Designing an antibody Fv against an HMA domain-containing protein from Cytophagales

Target sequence: MSIILFVTNIQHSDLEMLGAVLGDIPGVVKWTIDLEDCDHVLRIVGNGVCSDMLQGKLNEAGFTCRRMLDS

Starting design, numbered sequentially along each chain: VH: QVQLQQSGAELVKPGASVKISCKASGYTFTDLFMNWVKQRPGKGLEWIGQIYPKIGYINYNGKFKGKATLTADKSSSTAYMQFSSLTSEDSAVYFCAREPEEDGFGLDYWGQGTTLTVSS VL: DIQMTQTTSSLSASLGDRVSISCRASQDVRGQLNWYQQKPDGTVKLLIHYASTLQSGVPSRFSGSGFGTDYSLTITNLEQEDIATYFCQQEGIYPSTFGAGTKLEIK

Predicted starting complex, target first:
């Protein structure tokens, strides 16, 4: 199991579409979003998922996202 | 066996600060989010926030931003929550609770709770 | 913030009974709804995650159901050990929020 965090432009109105996009990706177990902060952090829990592939799928759906890296 | 051991009860005066600890054992501390929850009688449970120790990412409930500070010490597998400027409304039982290894849903192990009493 | 409503604050039942506890979210939480048991001594145990998935080690007489905004916890064949307060929690949209709890007593 791995945890991947993205900084995004996702809004509340996007959640149905986001769920459809992520639900089609094999290995995604759970996703959550923090809409209260300015970074709108998307958290993905998955098995065998690639962060570059996830980012590509999200960008294709019209979402901007960048991976939050270790500090 | 997973265990979350919290520090003991605190009795403090208004305006003081307190730091509550949560020592984790039986799993890899840095792999999972640690969450903090407040319980007051009649107010139910309130989620304070969470920390991901691997990278230091913290997600606060906006209600607790500026009141609570979450930290983690990876070398001791211990999460901390510090309160500042305490008032009687901060009197509560505080829990740490981890997220599960398997599918990431829910809070599968909880600490025993730390009772904080703020009185004049 | 998503408000979680448990309309029943306390519930009294007999050993062997079946009870259901309701939880309503103010918005769709996409099934990311969990149920917890808090015993009178204060200890908390996760029972159900993701609306209906039973935690390992939890008796099969516990079950969860629902989707969208309406969820329920069902307990069959009530036992003395089931005396507790039951909370729902959503984690679909942060901040995570809890219901006010439903206290179950065995008469």
């Amino acid at each position: 199991m791995s945890i991947i965090l993205f900084v995004t432009n996702i809004q509340h109105s996007d959640l149905e579409m986001l769920g459809a996009v992520l639900g089609d990706i094999p290995g995604v177990v759970k996703w959550t979003i923090d809409l209260e902060d300015c970074d709108h952090v998307l958290r993905i829990v998955g098995n065998g998922v690639c962060s570059d592939m996830l980012q590509g799928k999200l960008n294709e759906a019209g979402f901007t996202c960048r991976r939050m890296l270790d500090s | 066996q997973v265990q979350l051991q919290q520090s003991g009860a605190e009795l403090v005066k208004p305006g003081a600060s307190v730091k509550i600890s949560c020592k984790a054992s039986g799993y890899t501390f840095t792999d999972l989010f640690m969450n903090w929850v407040k319980q007051r009688p009649g107010k139910g449970l309130e989620w304070i926030g969470q920390i991901y120790p691997k990278i230091g990412y913290i997600n606060y409930n906006g209600k607790f931003k500026g009141k609570a500070t979450l930290t983690a010490d990876k070398s001791s597998s211990t999460a901390y929550m510090q309160f500042s400027s305490l008032t009687s409304e901060d009197s509560a039982v505080y829990f740490c609770a981890r997220e599960p290894e398997e599918d990431g849903f829910g809070l599968d192990y909880w600490g025993q709770g730390t009772t904080l009493t703020v009185s004049s | 913030d998503i408000q979680m409503t448990q309309t029943t604050s306390s519930l009294s039942a007999s050993l062997g009974d079946r009870v259901s506890i309701s939880c309503r979210a103010s918005q769709d939480v996409r099934g990311q709804l969990n149920w917890y048991q808090q015993k009178p001594d204060g200890t908390v145990k996760l029972l159900i995650h993701y609306a209906s998935t039973l935690q390992s080690g939890v008796p099969s007489r516990f079950s969860g159901s629902g989707f969208g905004t309406d969820y329920s916890l069902t307990i069959t064949n009530l036992e003395q050990e089931d005396i507790a307060t039951y909370f729902c929690q959503q984690e679909g949209i942060y901040p995570s929020t809890f219901g006010a709890g439903t206290k179950l007593e065995i008469k």

All structures and binding effects here are computed rather than measured, so they may be mistaken.

Problem 1. What does VH N59D + VL I93Y do to the starting design?

Solution. The pair is predicted to be helpful and becomes the working design. In CDR-L3, Ile93 only grazed target His12, Leu15 and Ile33, whereas the larger Tyr93 rests against helical Leu15. In CDR-H2, Asp59 keeps asparagine's contact with target Asp34 but brings like charges together. VH Gln50 gains a hydrogen bond to target Arg43, while VL Gln32 and Tyr94 lose theirs to the target backbone. Better hydrophobic contact may explain the gain, though neither change is tested alone.

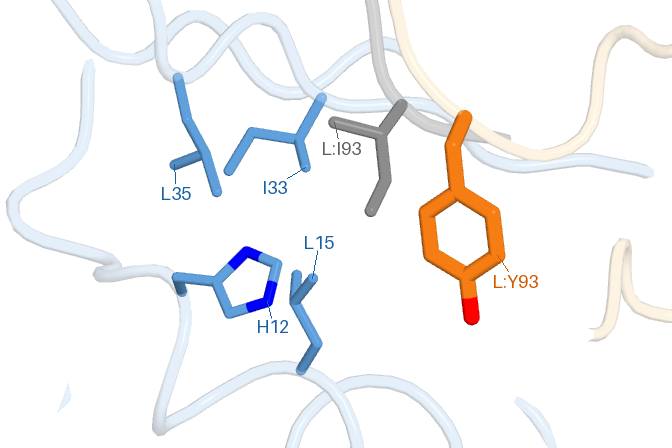
VL I93Y beside target His12, Leu15, Ile33 and Leu35, with the old side chain gray, the new one orange and target residues blue. Each close-up shows one of several predicted models, with close polar atoms joined by dashes; the text follows the consensus of the predictions, so the two can differ.

Problem 2. How does VH E101S, in CDR-H3, affect the working design?

Solution. It is predicted to be harmful and is dropped. Glutamate and the shorter, neutral serine both merely brush target Met1, so the contacts do not explain the loss.

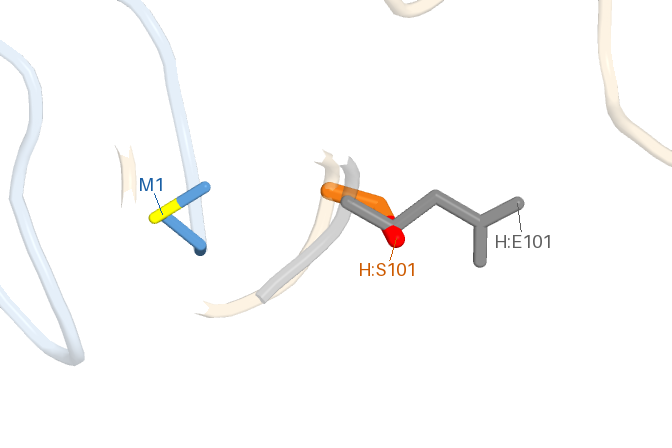
VH E101S near target Met1.

Problem 3. What follows from VH F105I + VL Y94F?

Solution. This step is predicted to be very harmful and is discarded. Phe105 in CDR-H3 covered target Val29 and Lys30, but the smaller isoleucine reaches only Lys30. In CDR-L3, removing the hydroxyl at 94 shifts the ring's contacts from target Ile33 and Asp34 to Asp34 and Glu36. VL Tyr93 also leaves target Leu15. Lost hydrophobic contact on both chains is a plausible cause.

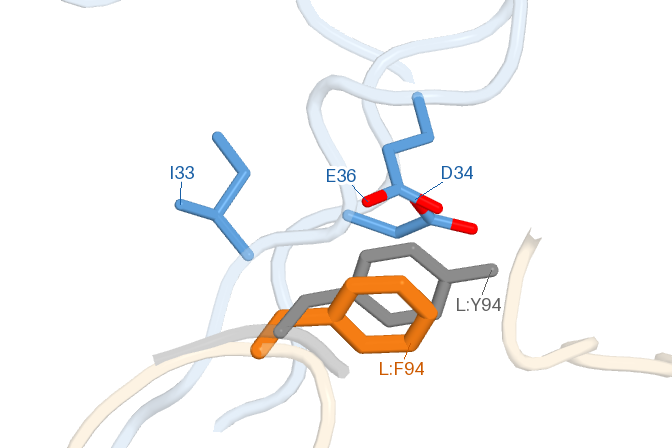
VL Y94F with target Ile33, Asp34 and Glu36.

Problem 4. How does CDR-H2 respond to VH Y52T + D59E?

Solution. The pair is predicted to be very harmful, so the working design stands. Tyr52 lay against target Ile3, and Asp59 against target Asp34. The variant cannot be placed reliably on the target, leaving its contacts unknown. Threonine may be too short to replace the ring, but the longer acid could also contribute.

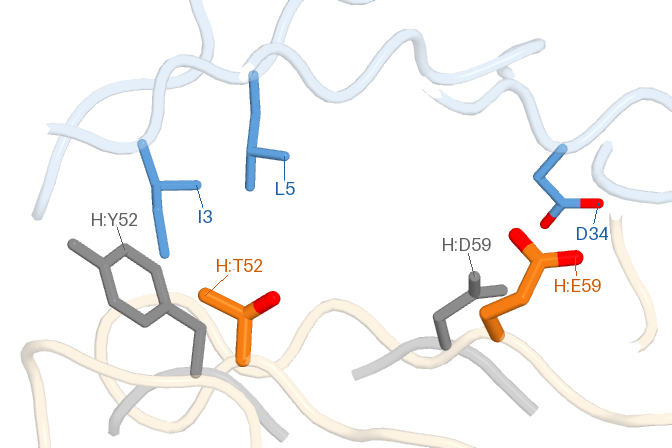
VH Y52T + D59E with target Ile3, Leu5 and Asp34.

Problem 5. What about VH Y57G + D59E, in the same loop?

Solution. This combination is also predicted to be very harmful and is left behind. Tyr57 covered a hydrophobic patch of target Leu5, Val41 and Met68, where glycine holds no lasting contact. Glu59 now approaches two target acids, Asp34 and Asp37. New hydrogen bonds form on VL, but the uncovered patch and added repulsion probably outweigh them.

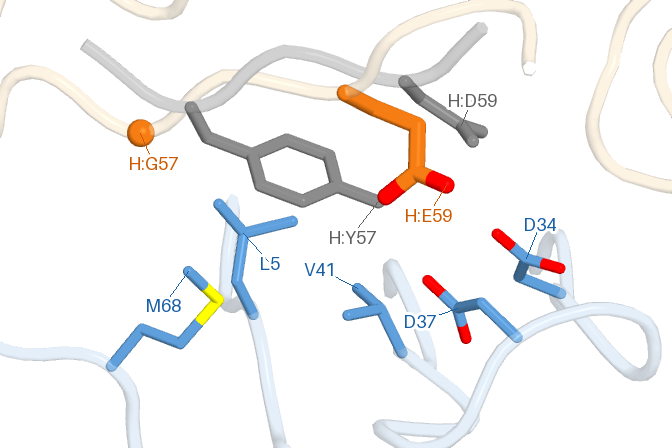
VH Y57G + D59E with target Leu5, Asp34, Asp37, Val41 and Met68.

Problem 6. What happens when VL G92L adds a side chain to CDR-L3?

Solution. The change is predicted to be helpful and joins the working design. Gly92 hardly met target Thr32. Leu92 lies against target Trp31, and its backbone hydrogen-bonds to that of target Ile33. VL Tyr93 now reaches Ile33 too, VL Gln32 replaces VL Arg30 in bonding to the Trp31 backbone, and VH Gln50 loses its bond to target Arg43. Leucine probably supplies a greasy partner for the tryptophan while seating the loop along the target strand.

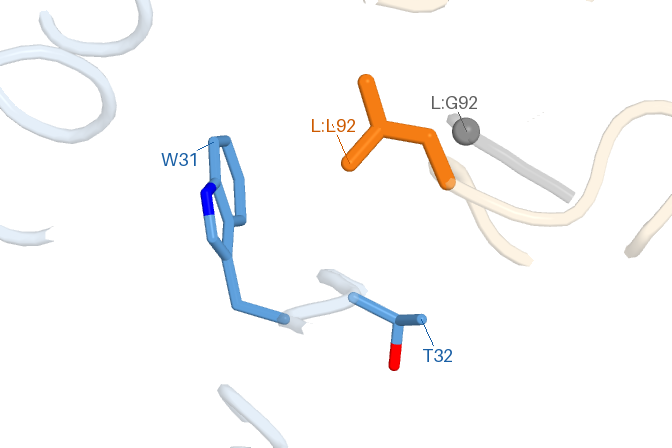
VL G92L beside target Trp31 and Thr32.

Problem 7. What is the effect of VH D59N + E102D?

Solution. Together they are predicted to be very harmful, and neither is kept. Restoring Asn59 removes the like-charge pairing with target Asp34 and leaves only a faint contact. At 102 in CDR-H3, either acid just skims target Met1. These contacts do not account for so large a loss.

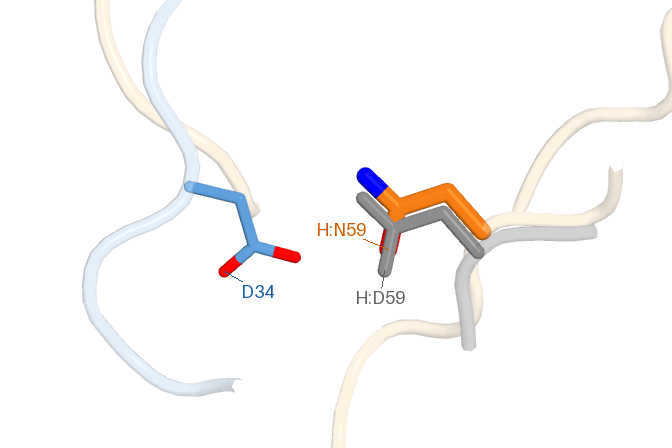
VH D59N beside target Asp34.

Problem 8. How do the aromatic exchanges VH Y52W + VL Y93F fare?

Solution. They are predicted to be helpful, and both carry forward. Tyr52 in CDR-H2 met target Ile3, while the broader tryptophan spans Ile3 and Leu5. Phe93 in CDR-L3 retains tyrosine's contacts with target Leu15 and Ile33, without a polar hydroxyl. Both changes seem suited to these nonpolar surfaces, and their contributions cannot be separated.

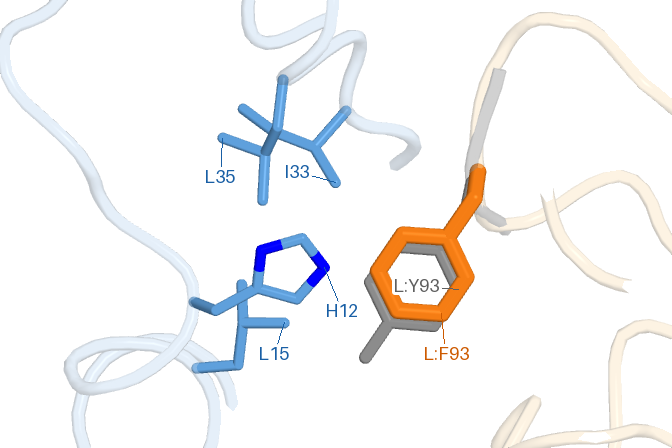
VL Y93F with target His12, Leu15, Ile33 and Leu35.

Problem 9. What does VL R30W + Y94N do?

Solution. The step is predicted to be very harmful and is set aside. In CDR-L1, Arg30 leaned on target Trp31, and tryptophan extends that contact to Leu15, Glu16 and Gly19. Asn94 keeps the backbone bond to target Ile33 and the contact with Asp34, but loses tyrosine's contact with Thr32 and hydrogen bond to Arg43. VH Tyr57 also slips off target Val41. The wider contact at 30 apparently cannot offset these losses, and removing arginine may carry its own cost.

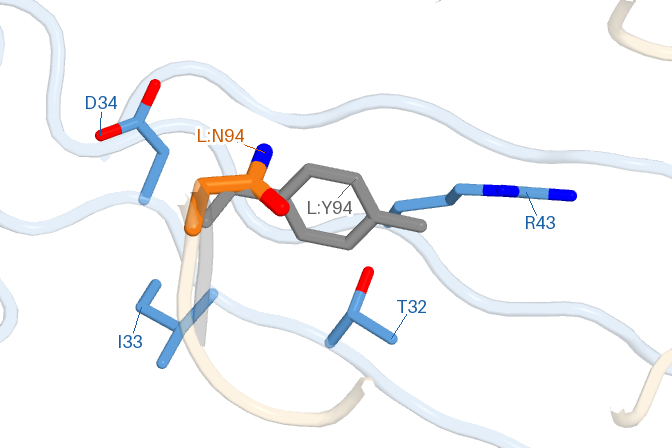
VL Y94N with target Thr32, Ile33, Asp34 and Arg43.

Problem 10. What comes of VH L32I + VL R30Y?

Solution. The pair is predicted to be harmful, leaving the working design as it is. In CDR-H1, Leu32 scarcely reached target Met1, and isoleucine has no consistent partner. VL Tyr30 gives up arginine's contact with target Trp31 and only brushes Leu15 and Glu16. That is the more visible loss, though VH Ile32 cannot be excluded as a cause.

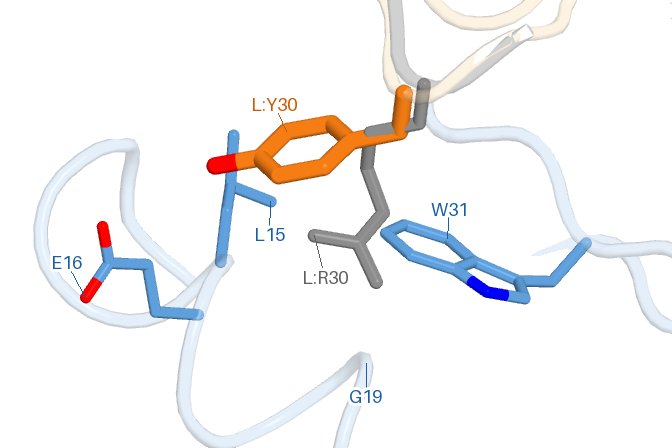
VL R30Y with target Leu15, Glu16, Gly19 and Trp31.

Problem 11. Does VH F33L, in CDR-H1, make a difference?

Solution. It is predicted to be harmless but brings no clear gain, so Phe33 stays. Leucine meets target Ile3 and Arg43 as phenylalanine did, although VL Gln32 loses contact with target Lys30. Hydrophobic bulk appears to suffice here without an aromatic ring.

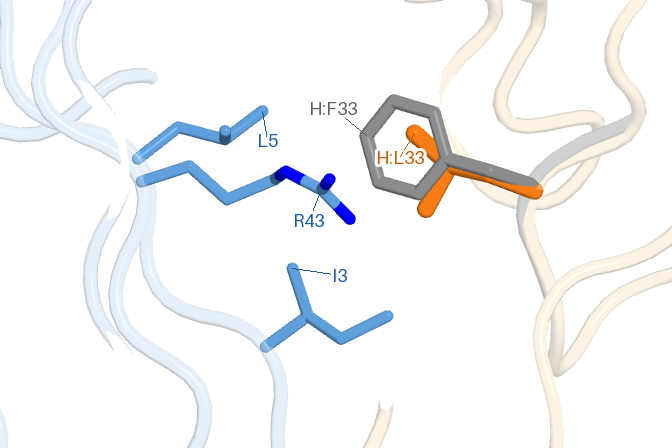
VH F33L with target Ile3, Leu5 and Arg43.

Problem 12. How does the design take VH I55N + VL P95Y?

Solution. These changes are predicted to be very harmful and are not adopted. Ile55 in CDR-H2 nestled against target Met68 and Asp70, whereas polar asparagine only grazes Asp70 and Ser71. Pro95 in CDR-L3 sat against target Glu36, which tyrosine hardly reaches. VL Tyr94 also loses its bond to target Arg43. Removing proline may loosen its loop, compounding the lost hydrophobic contact at 55.

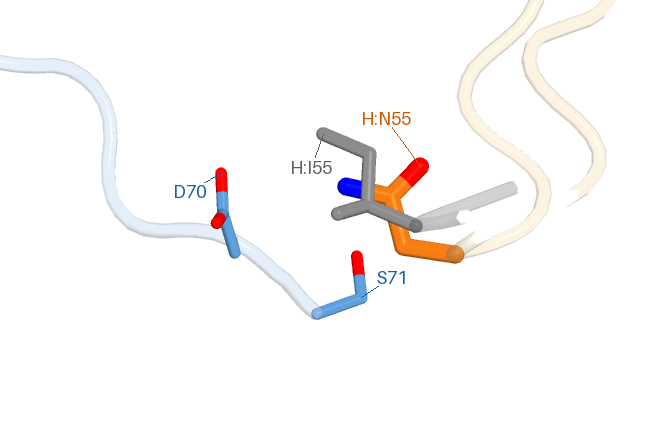
VH I55N near target Asp70 and Ser71, with the old binder laid onto the new pose.

Problem 13. What results from VH D59Y + P100Y?

Solution. This step is predicted to be harmful and is not kept. Tyr59 replaces the like-charge pairing with a hydrogen bond and close contact to target Asp34. In CDR-H3, Pro100 lightly touched target Met1, and tyrosine finds no stable partner. Despite some new VL contacts, VH Tyr57 leaves target Val41 and VL Tyr94 loses its bond to target Arg43. An attractive local bond may be outweighed by rearrangement elsewhere.

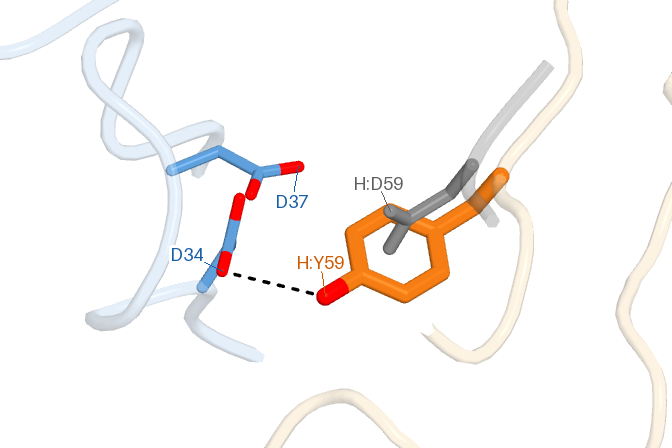
VH D59Y with target Asp34 and Asp37.

Problem 14. What happens with VH I55F + D103Y?

Solution. The combination is predicted to be very harmful, and the working design remains. Ile55 contacted target Met68 and Asp70, while Asp103 in CDR-H3 skirted target Met1, Val29, Lys30 and Val45. No dependable binding arrangement emerges for the variant. The added rings might crowd the interface, but there are no reliable contacts to confirm this.

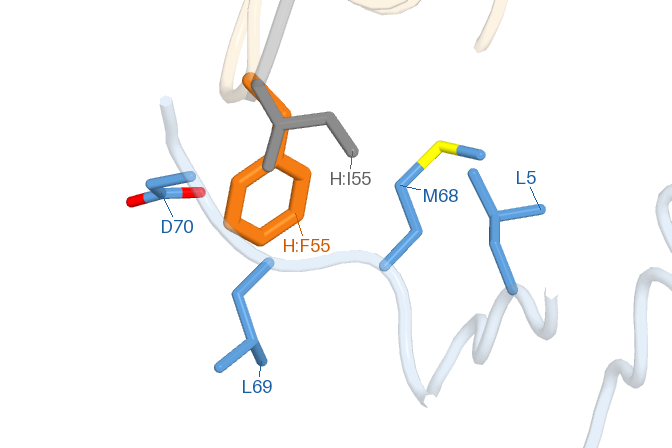
VH I55F with target Leu5, Met68, Leu69 and Asp70, with the variant laid onto the earlier design's pose.

Problem 15. And if the step is VH I55F + VL F93M?

Solution. It is predicted to be harmful and is dropped. VH Phe55 trades target Met68 and Asp70 for Leu69, which VH Trp52 and Tyr57 now also touch, while Tyr57 loses target Val41. VL Met93 keeps target Ile33 but exchanges Leu15 for Leu35. Both replacements are hydrophobic, suggesting that shape matters as well as greasiness.

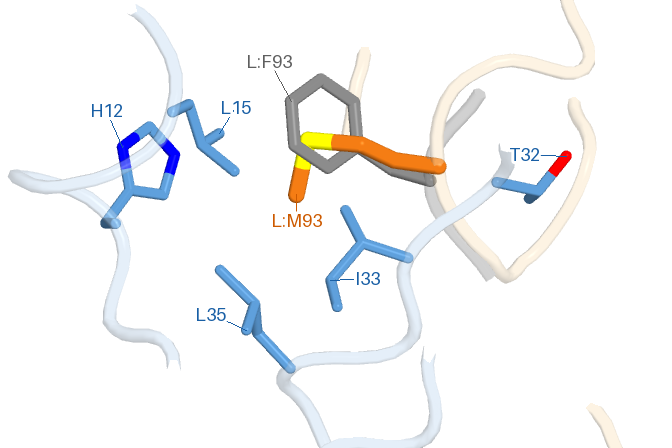
VL F93M with target His12, Leu15, Thr32, Ile33 and Leu35.

Problem 16. What does VH G104D do in CDR-H3?

Solution. This single change is predicted to be very harmful, so glycine stays. Gly104 made a backbone hydrogen bond to target Lys30. Aspartate might seem a natural partner for lysine, yet it hardly touches it, and VL Gln32 and Glu91 lose their snug contact with Lys30 too. The loop probably needs glycine's small size or backbone freedom to approach this strand.

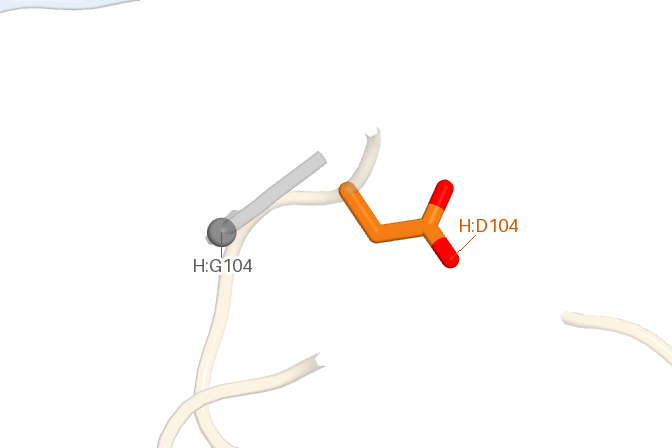
VH G104D, with the old binder laid onto the new pose and no target residue near enough to draw.

The best design overall comes from step 8 and carries VH Y52W + N59D and VL G92L + I93F. It is predicted to bind far better than the start, with a confidently modelled interface.

Final design: VH: QVQLQQSGAELVKPGASVKISCKASGYTFTDLFMNWVKQRPGKGLEWIGQIWPKIGYIDYNGKFKGKATLTADKSSSTAYMQFSSLTSEDSAVYFCAREPEEDGFGLDYWGQGTTLTVSS VL: DIQMTQTTSSLSASLGDRVSISCRASQDVRGQLNWYQQKPDGTVKLLIHYASTLQSGVPSRFSGSGFGTDYSLTITNLEQEDIATYFCQQELFYPSTFGAGTKLEIK

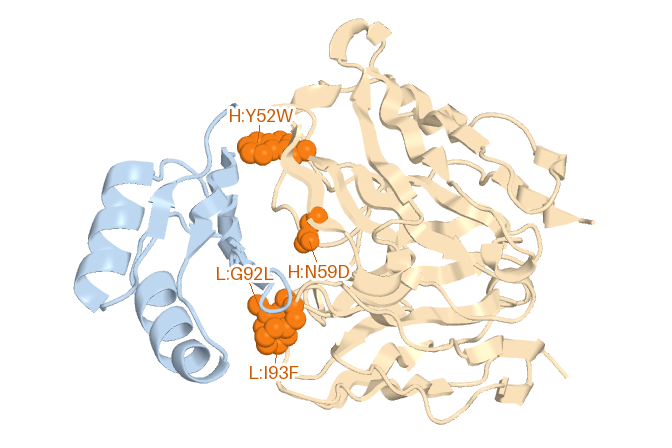
The whole final complex, with the target pale blue, the binder pale orange and side chains that differ from the start as orange spheres.

The predictions favor covering two hydrophobic regions of this target. On one, target Ile3, Leu5, Val41 and Met68 are met by broad rings at VH 52 and 57, isoleucine at VH 55, and phenylalanine or leucine at VH 33. On the other, target Trp31 takes leucine at VL 92 alongside VL Arg30, while target Leu15 and Ile33 take an aromatic ring at VL 93.

Polar contacts complete the modelled fit. The backbones of VL Leu92 and Tyr94 bond to target Ile33, and VH Glu99 and VL Tyr94 engage target Arg43. Target Lys30 is held by a salt bridge from VL Glu91, the backbone of VH Gly104 and the ring of VH Phe105.

The predictions argue most directly against aspartate at VH 104 and serine at VH 101. Paired changes also caution against shrinking VH 52, 57 or 105, or replacing VH Ile55, VL Arg30, VL Tyr94 or VL Pro95. VH Asp59 remains despite its acidic target neighbor, but its own effect is never isolated. Overall, the predictions favor well-fitted hydrophobic side chains that leave the hydrogen bonds along the target strand intact.